The target is a glutaredoxin from Carboxydocella, possibly one domain of a longer protein. Its site combines exposed beta strands with flanking helices and loops, and mixes aromatic and charged side chains.

Target sequence: MDKKFKITVYSKENCCLCDKAKAIIDRVKRYWELEVEEVDITMDPQLFELYKEKIPVVAIDGEPIFFGKISELWLKRELARRGE

Starting nanobody (VHH): QVQLQESGGGLVQAGGSLRLSCAASGRTDSVGSYGWFRQAPGKEREFVAAINAINSYTKYVDSVKGRFTISRDNSKNTVYLEMNSLKPEDTAVYYCGAIGLFGGSMSYPEDYNYWGQGTQVTVSS

In silico complex, binder last:
């Protein structure tokens, strides 16, 4: 039975680490069913103030797990732990 | 680079209340989340509650939901655990922990980078 996760990526344009995070998530889609939502923090002043110095922020099923840096290994490990 | 100091533990009768405090110092701008864990003699350290330092997302272990509330005072770099309706099984050393900004899961102690020395909570009947 495949477990589906909701991934939310808080990001903005011209963000190298954000682009890397999205690419990592795209690669991980090959192994898990992911529903991916991208949120541009510049479109919401409250989100911008919260996250402007922390992006990319990656949440799994609403829980913010990663800030700034993410690796494919860290994401896979976290998804595996949640699937147990 | 982050130091954590717990306080507020003590002896209380069943049904009573306590408020634990965790004062954070040092590079507190590098903390992503704070958590409370507890350890009874002969048992593993278990997750109690956690709060994200950026967006205030909270998480609780099921056994304390409705009884414990985690909160944070950003101006004082202090995290609180309000414990109500205390039971003898809540008796433990309570530890404050912190996860750095690059992240981790709030409920897994191995993801925490910093720990305090603990404060004893004893609930008697």
């Amino acid at each position: 039975m495949d477990k589906k996760f909701k991934i939310t990526v808080y990001s903005k344009e011209n963000c190298c680490l954000c682009d890397k995070a999205k690419a990592i998530i795209d690669r991980v889609k090959r192994y898990w069913e992911l529903e991916v939502e991208e949120v541009d923090i510049t479109m919401d002043p409250q989100l911008f103030e919260l996250y402007k110095e922390k992006i990319p922020v990656v949440a799994i099923d609403g829980e913010p797990i990663f800030f700034g840096k993410i690796s494919e290994l860290w994401l896979k490990r976290e998804l595996a732990r949640r699937g147990e | 680079q982050v130091q954590l100091q717990e306080s507020g533990g003590g002896l209380v009768q069943a049904g009573g209340s306590l408020r634990l405090s965790c004062a954070a110092s040092g590079r507190t701008d590098s903390v992503g989340s704070y958590g409370w864990f507890r350890q009874a003699p002969g048992k593993e350290r278990e997750f109690v509650a956690a709060i994200n330092a950026i967006n205030s997302y909270t998480k609780y272990v099921d056994s304390v939901k409705g009884r414990f509330t985690i909160s944070r005072d950003n101006s004082k770099n202090t995290v609180y655990l309000e414990m109500n309706s205390l039971k003898p099984e809540d008796t433990a050393v309570y530890y404050c922990g912190a996860i750095g900004l690059f992240g981790g899961s709030m409920s897994y102690p191995e993801d925490y980078n910093y720990w305090g020395q603990g404060t004893q909570v004893t609930v008697s009947s």

Residues are numbered sequentially along each chain, not by an antibody scheme, and all mutations are in the binder. Every structure and binding change described here was computed, not measured.

## Candidate 1

The mutations were isoleucine 54 to valine, phenylalanine 102 to tyrosine and methionine 106 to isoleucine. In CDR2, Ile54 had rested against the target's Leu50, Tyr51, Lys54 and Phe67. In CDR3, Phe102 had touched target Lys69, while Met106 lay against target Glu63 and made a backbone hydrogen bond to it.

Carrying all three, the binder was predicted to bind far worse than the starting design. No reliable pose emerged, and no single mutation could be blamed.

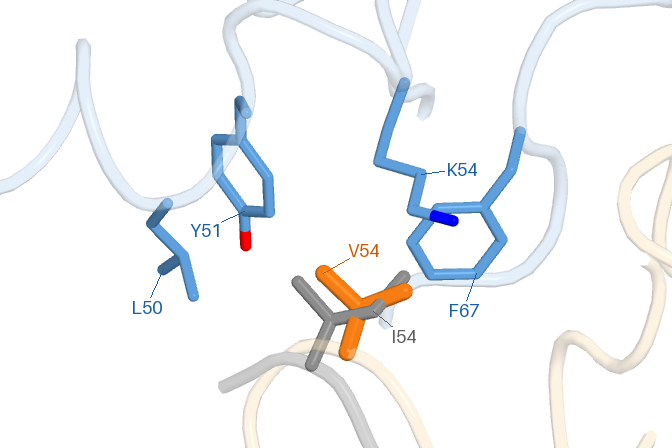
Isoleucine 54 to valine beside target Leu50, Tyr51, Lys54 and Phe67, with the old side chain gray, the new one orange and target residues blue. Dashes in these pictures mark polar contacts in a single prediction; only those that persist from model to model count as bonds in the text.

## Candidate 2

Asparagine 55 went to methionine, phenylalanine 102 to tryptophan and tyrosine 108 to phenylalanine. Asn55 had hydrogen-bonded to target Tyr51, and the two aromatics had leaned on target Lys69 and Arg81, respectively.

These mutations made the binder less sticky in the model, and its placement was uncertain. Methionine lacks asparagine's hydrogen-bonding amide, which may have contributed.

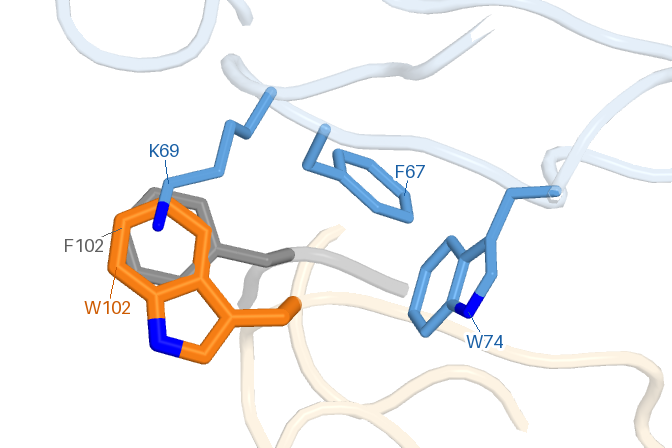
Phenylalanine 102 to tryptophan near target Phe67, Lys69 and Trp74.

## Candidate 3

The only mutation was phenylalanine 102 to leucine, replacing the ring that lay on target Lys69.

Predicted binding afterward was weaker, without a dependable pose. The ring may have helped seat the starting design, which remained the working design.

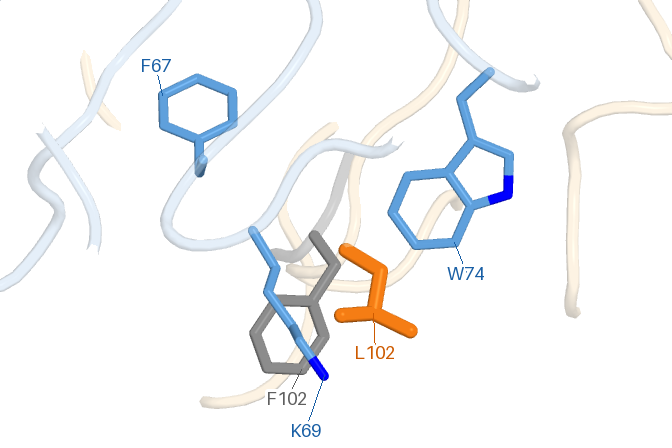
Phenylalanine 102 to leucine near target Phe67, Lys69 and Trp74.

## Candidate 4

This candidate changed valine 31 to isoleucine and tyrosine 57 to lysine. Val31, in CDR1, had no lasting target contact, whereas Tyr57, in CDR2, covered target Gly62, Glu63 and Pro64.

With this pair, modelled binding was severely impaired and no clear pose remained. Lysine may have been a poor substitute for a flat ring, despite the acidic Glu63 nearby.

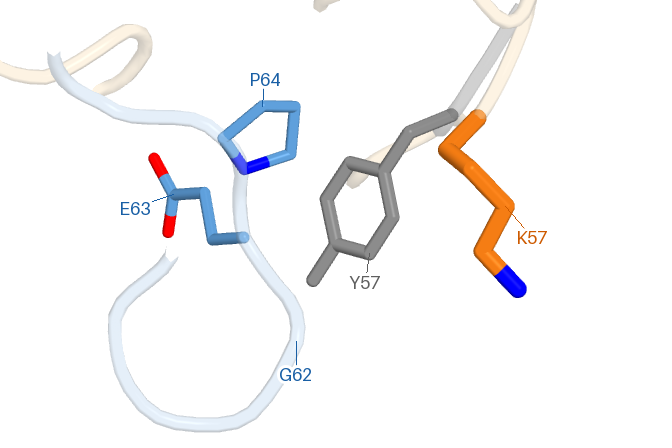
Tyrosine 57 to lysine, overlaid on the earlier design's pose, with target Gly62, Glu63 and Pro64.

## Candidate 5

The mutations were asparagine 52 to alanine, tyrosine 57 to phenylalanine and phenylalanine 102 to leucine. Asn52 had touched target Pro64, Tyr57 the target's Gly62 to Pro64 stretch, and Phe102 target Lys69.

Together they made the binder stickier in the prediction, and this became the working design. Ala52 still met Pro64, Phe57 kept Gly62 and Glu63, and Leu102 had no steady partner. Binder Ile54 and Asn55 now also reached Pro64, and binder Leu101 met target Phe67, although Asn55 lost its bond to target Tyr51. Since Leu102 alone had been unfavorable, the CDR2 mutations probably mattered, perhaps by letting that loop settle around the nonpolar proline.

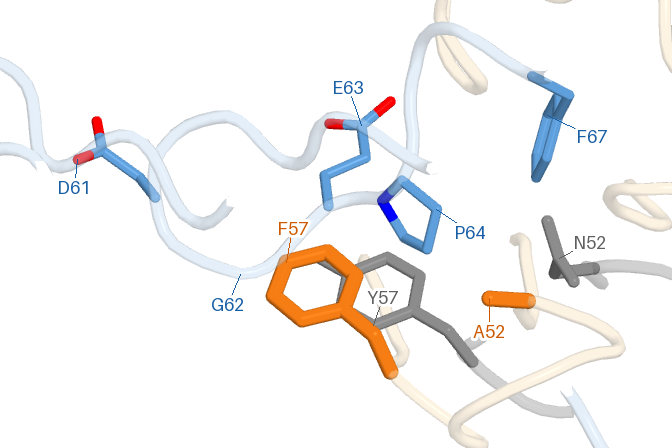
Tyrosine 57 to phenylalanine and asparagine 52 to alanine, with target Asp61, Gly62, Glu63, Pro64 and Phe67.

## Candidate 6

Alanine 52 went back to asparagine, and asparagine 55 to serine. Both had touched target Pro64, and Asn55 had also hydrogen-bonded to the backbone of target Gly62.

Computed binding was much weaker than the working design's, with no trustworthy pose. Asparagine may have crowded the proline, or serine fallen short of Gly62.

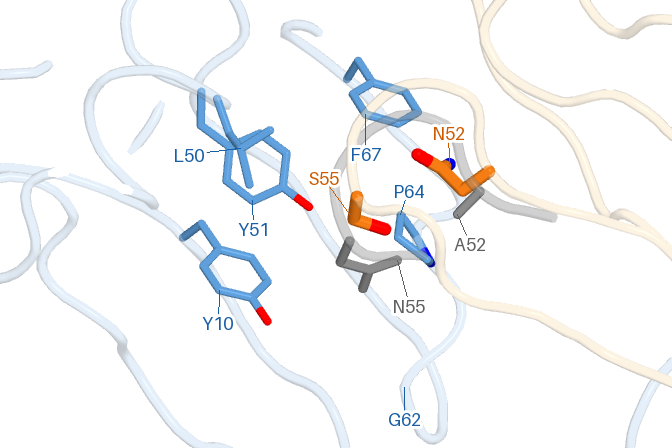
Asparagine 55 to serine and alanine 52 to asparagine, with target Tyr10, Leu50, Tyr51, Gly62, Pro64 and Phe67.

## Candidate 7

The mutations were isoleucine 54 to methionine, glycine 103 to phenylalanine and glycine 104 to glutamate. Ile54 had nestled among target Tyr51, Lys54, Val57, Pro64 and Phe67. Gly103 had grazed target Ile65 and Phe67, and Gly104 had shared a backbone hydrogen bond with Ile65.

Carrying these, the binder was expected to bind far less well and could not be placed reliably. One possibility is that glutamate did not fit where the two backbones met.

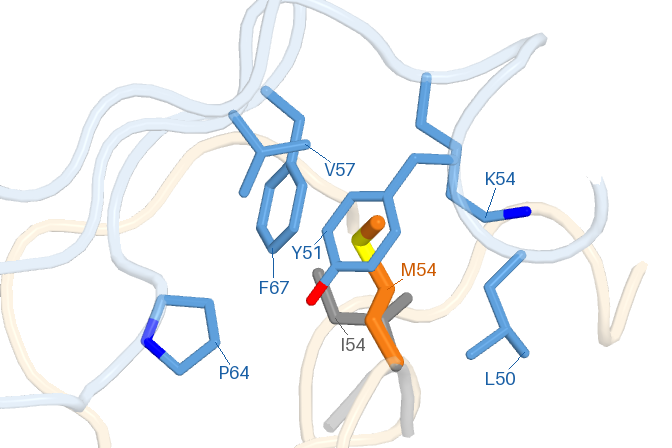
Isoleucine 54 to methionine, overlaid on the earlier design's pose, with target Leu50, Tyr51, Lys54, Val57, Pro64 and Phe67.

## Candidate 8

Phenylalanine 57 went to lysine and leucine 101 to tyrosine. Phe57 had covered target Gly62 and Glu63, and Leu101 had touched target Lys54 and Phe67.

The pair left the binder much less sticky in the model, with its pose unresolved. This again suggested that lysine suited position 57 poorly, though it was never tested alone.

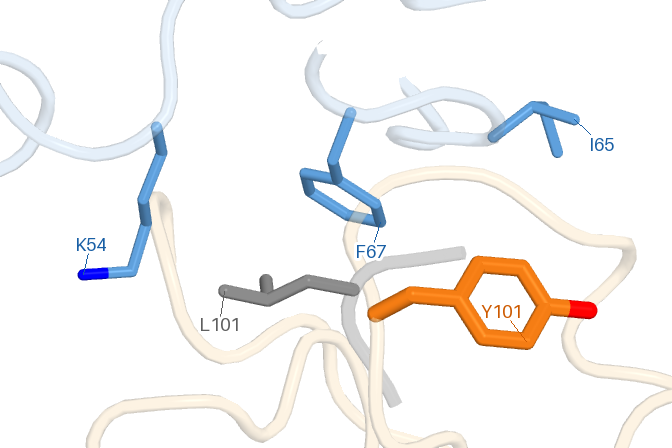
Leucine 101 to tyrosine, overlaid on the earlier design's pose, with target Lys54, Ile65 and Phe67.

## Candidate 9

The single mutation was glycine 103 to arginine, at a position that had only brushed target Ile65 and Phe67.

Predicted binding was stronger, and the mutation entered the working design. Arg103 lay against target Phe66 and Trp74. Binder Leu102 gained a backbone hydrogen bond with Phe67, and binder Ser105 gained hydrogen bonds to target Glu63 and Glu78. Arginine's long chain and flat, charged tip suit aromatic surfaces, and probably helped anchor CDR3 along the strand.

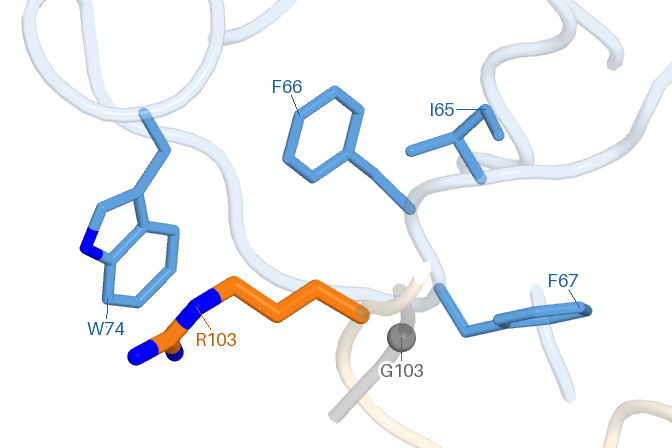
Glycine 103 to arginine, with target Ile65, Phe66, Phe67 and Trp74.

## Candidate 10

The mutations were lysine 59 to asparagine, serine 105 to aspartate and tyrosine 108 to glutamate. Lys59 had formed a salt bridge with target Glu63 while sitting near the like-charged target Arg82. Ser105 had bonded to target Glu63 and Glu78, and Tyr108 had lain on target Arg81, hydrogen-bonding to its backbone.

With these three, predicted binding was greatly impaired and no convincing pose was found. Removing a positive charge and adding negative ones near the target's glutamates plausibly caused repulsion.

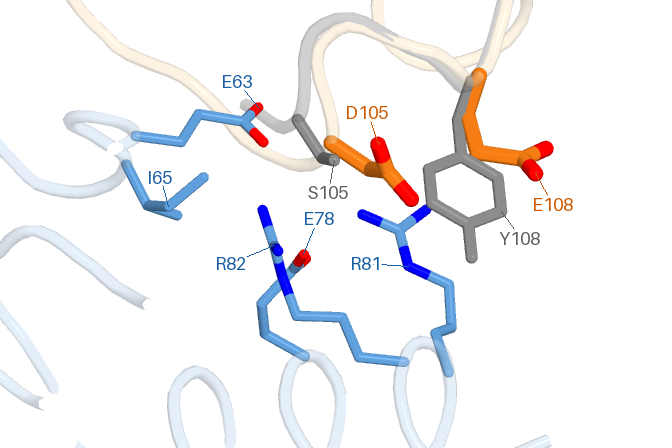
Serine 105 to aspartate and tyrosine 108 to glutamate, overlaid on the earlier design's pose, with target Glu63, Ile65, Glu78, Arg81 and Arg82.

## Candidate 11

Glycine 104 to leucine was tested alone, at the residue whose backbone paired with target Ile65.

It made the binder far less sticky in the model, with no reliable pose. As with glutamate earlier, the likely problem was too little room for a side chain, or a backbone shape that needed glycine.

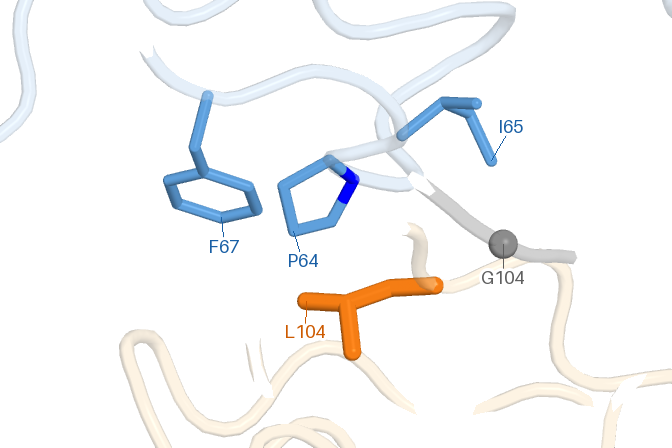
Glycine 104 to leucine near target Pro64, Ile65 and Phe67.

## Candidate 12

Asparagine 55 went to serine, leucine 102 to phenylalanine and serine 107 to threonine. Asn55 had touched target Pro64, Leu102 had made a backbone bond with target Phe67, and Ser107 had no steady partner.

Computed binding was weaker than the working design's. Phe102 kept the backbone bond and reached target Lys69 and Trp74, but Ser55 only skimmed target Tyr51 and Pro64, and Thr107 stayed unengaged. Looser packing at 55 may have outweighed the ring's added contacts.

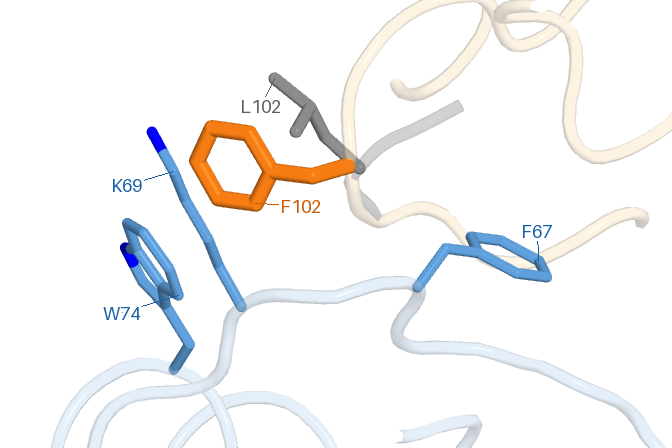
Leucine 102 to phenylalanine, with target Phe67, Lys69 and Trp74.

## Candidate 13

The mutations were leucine 102 to valine and aspartate 111 to glycine. Leu102 had been backbone-bonded to target Phe67. Asp111, in CDR3, had formed a salt bridge with target Arg81 but sat close to the negative target Glu78.

Carrying both, the binder improved in predicted binding and became the working design. Val102 only grazed target Ile65 and Phe67, and Gly111 made no lasting contact. Binder Ile54 exchanged target Lys54 and Phe67 for Tyr10 and Val57 and gained a backbone hydrogen bond to Tyr51, while binder Asn55 left target Pro64. Relieved repulsion or a reseated CDR2 may have helped, but the contacts did not clearly explain the gain.

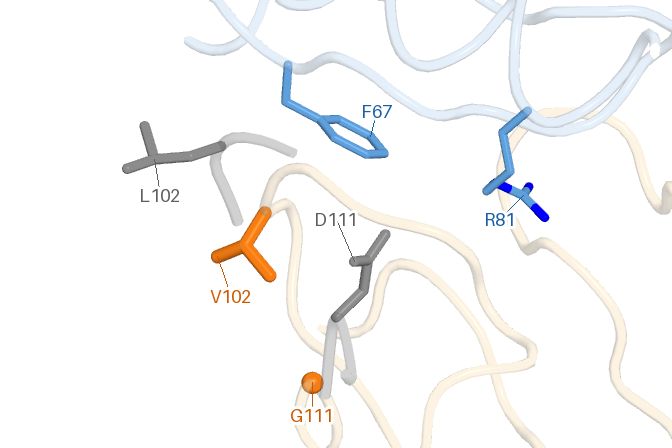
Leucine 102 to valine and aspartate 111 to glycine, with target Phe67 and Arg81.

## Candidate 14

Isoleucine 54 went to alanine. Ile54 had sat among target Tyr10, Tyr51, Val57 and Pro64, with a backbone bond to Tyr51.

The mutation made the binder much less sticky in the prediction, and the pose became uncertain. Alanine was probably too small to fill this hydrophobic patch.

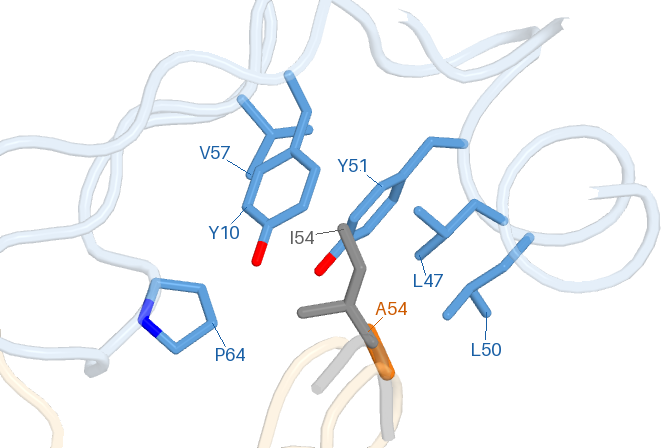
Isoleucine 54 to alanine, with target Tyr10, Leu47, Leu50, Tyr51, Val57 and Pro64.

## Candidate 15

The mutations were phenylalanine 57 to leucine, leucine 101 to threonine and serine 105 to threonine. Phe57 had covered target Gly62 and Glu63, Leu101 had touched target Lys54 and Phe67, and Ser105 had hydrogen-bonded to Glu63.

Modelled binding was far weaker, with no dependable pose. Reduced nonpolar coverage at 57 and 101 was a plausible cause, though neither was isolated.

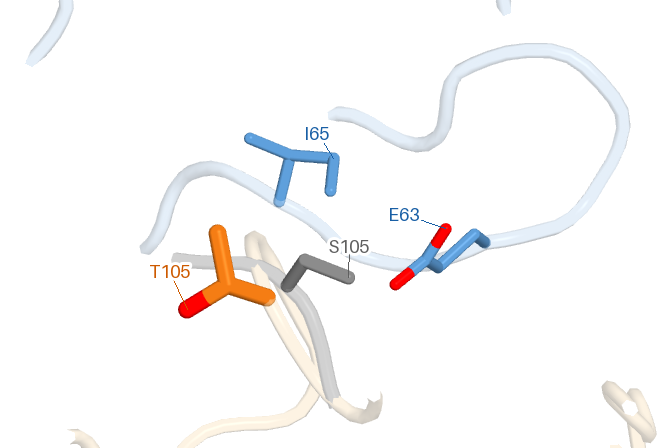
Serine 105 to threonine, overlaid on the earlier design's pose, with target Glu63 and Ile65.

## Candidate 16

Isoleucine 54 went to proline, leucine 101 to phenylalanine and tyrosine 108 to arginine. Ile54 had filled the patch around target Tyr51, Leu101 had met target Lys54 and Phe67, and Tyr108 had packed against and hydrogen-bonded to target Arg81.

With these, predicted binding was severely impaired and the binder's position unresolved. Proline may have distorted CDR2, and arginine may have been repelled by Arg81.

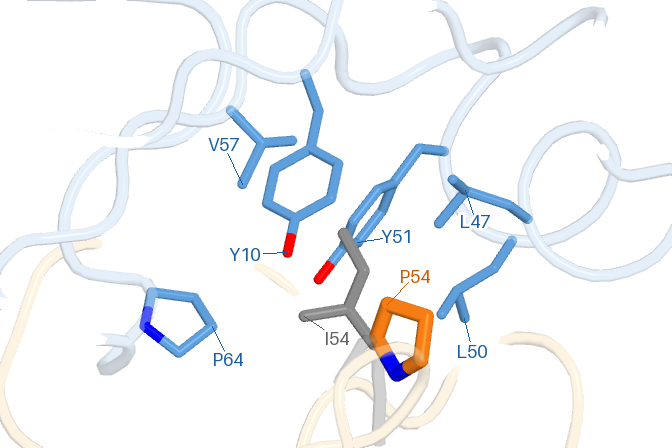
Isoleucine 54 to proline, with target Tyr10, Leu47, Leu50, Tyr51, Val57 and Pro64.

## The final design and the target's preferences

Candidate 13 was the best overall, with a confidently modelled interface and far stronger predicted binding than the start. It carried asparagine 52 to alanine, tyrosine 57 to phenylalanine, phenylalanine 102 to valine, glycine 103 to arginine and aspartate 111 to glycine.

Final sequence: QVQLQESGGGLVQAGGSLRLSCAASGRTDSVGSYGWFRQAPGKEREFVAAIAAINSFTKYVDSVKGRFTISRDNSKNTVYLEMNSLKPEDTAVYYCGAIGLVRGSMSYPEGYNYWGQGTQVTVSS

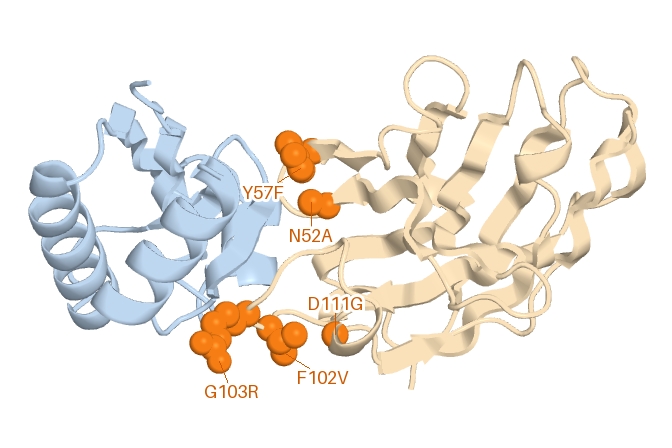
The whole final complex, with the target pale blue, the binder pale orange and side chains that differ from the start as orange spheres.

In CDR2, the predictions favored isoleucine at 54 against target Tyr10, Tyr51, Val57 and Pro64, a small residue at 52, and an aromatic ring at 57. Binder Asn55 supplied hydrogen bonds to target Tyr10 and Gly62, and binder Lys59 a salt bridge to target Glu63.

In CDR3, they favored arginine at 103 against target Phe66 and Trp74, and glycine at 104 for backbone pairing with target Ile65. Binder Leu101 covered target Phe67, Ser105 and Met106 engaged target Glu63, and Tyr108 held target Arg81. Position 102 depended on its context, and the best design did without the salt bridge at 111.

Single mutations argued most clearly against shrinking 54 or adding bulk at 104. Evidence from combined mutations, which was less certain, also disfavored lysine at 57, serine at 55, replacing leucine at 101, and placing like charges beside the target's Glu63, Glu78 or Arg81.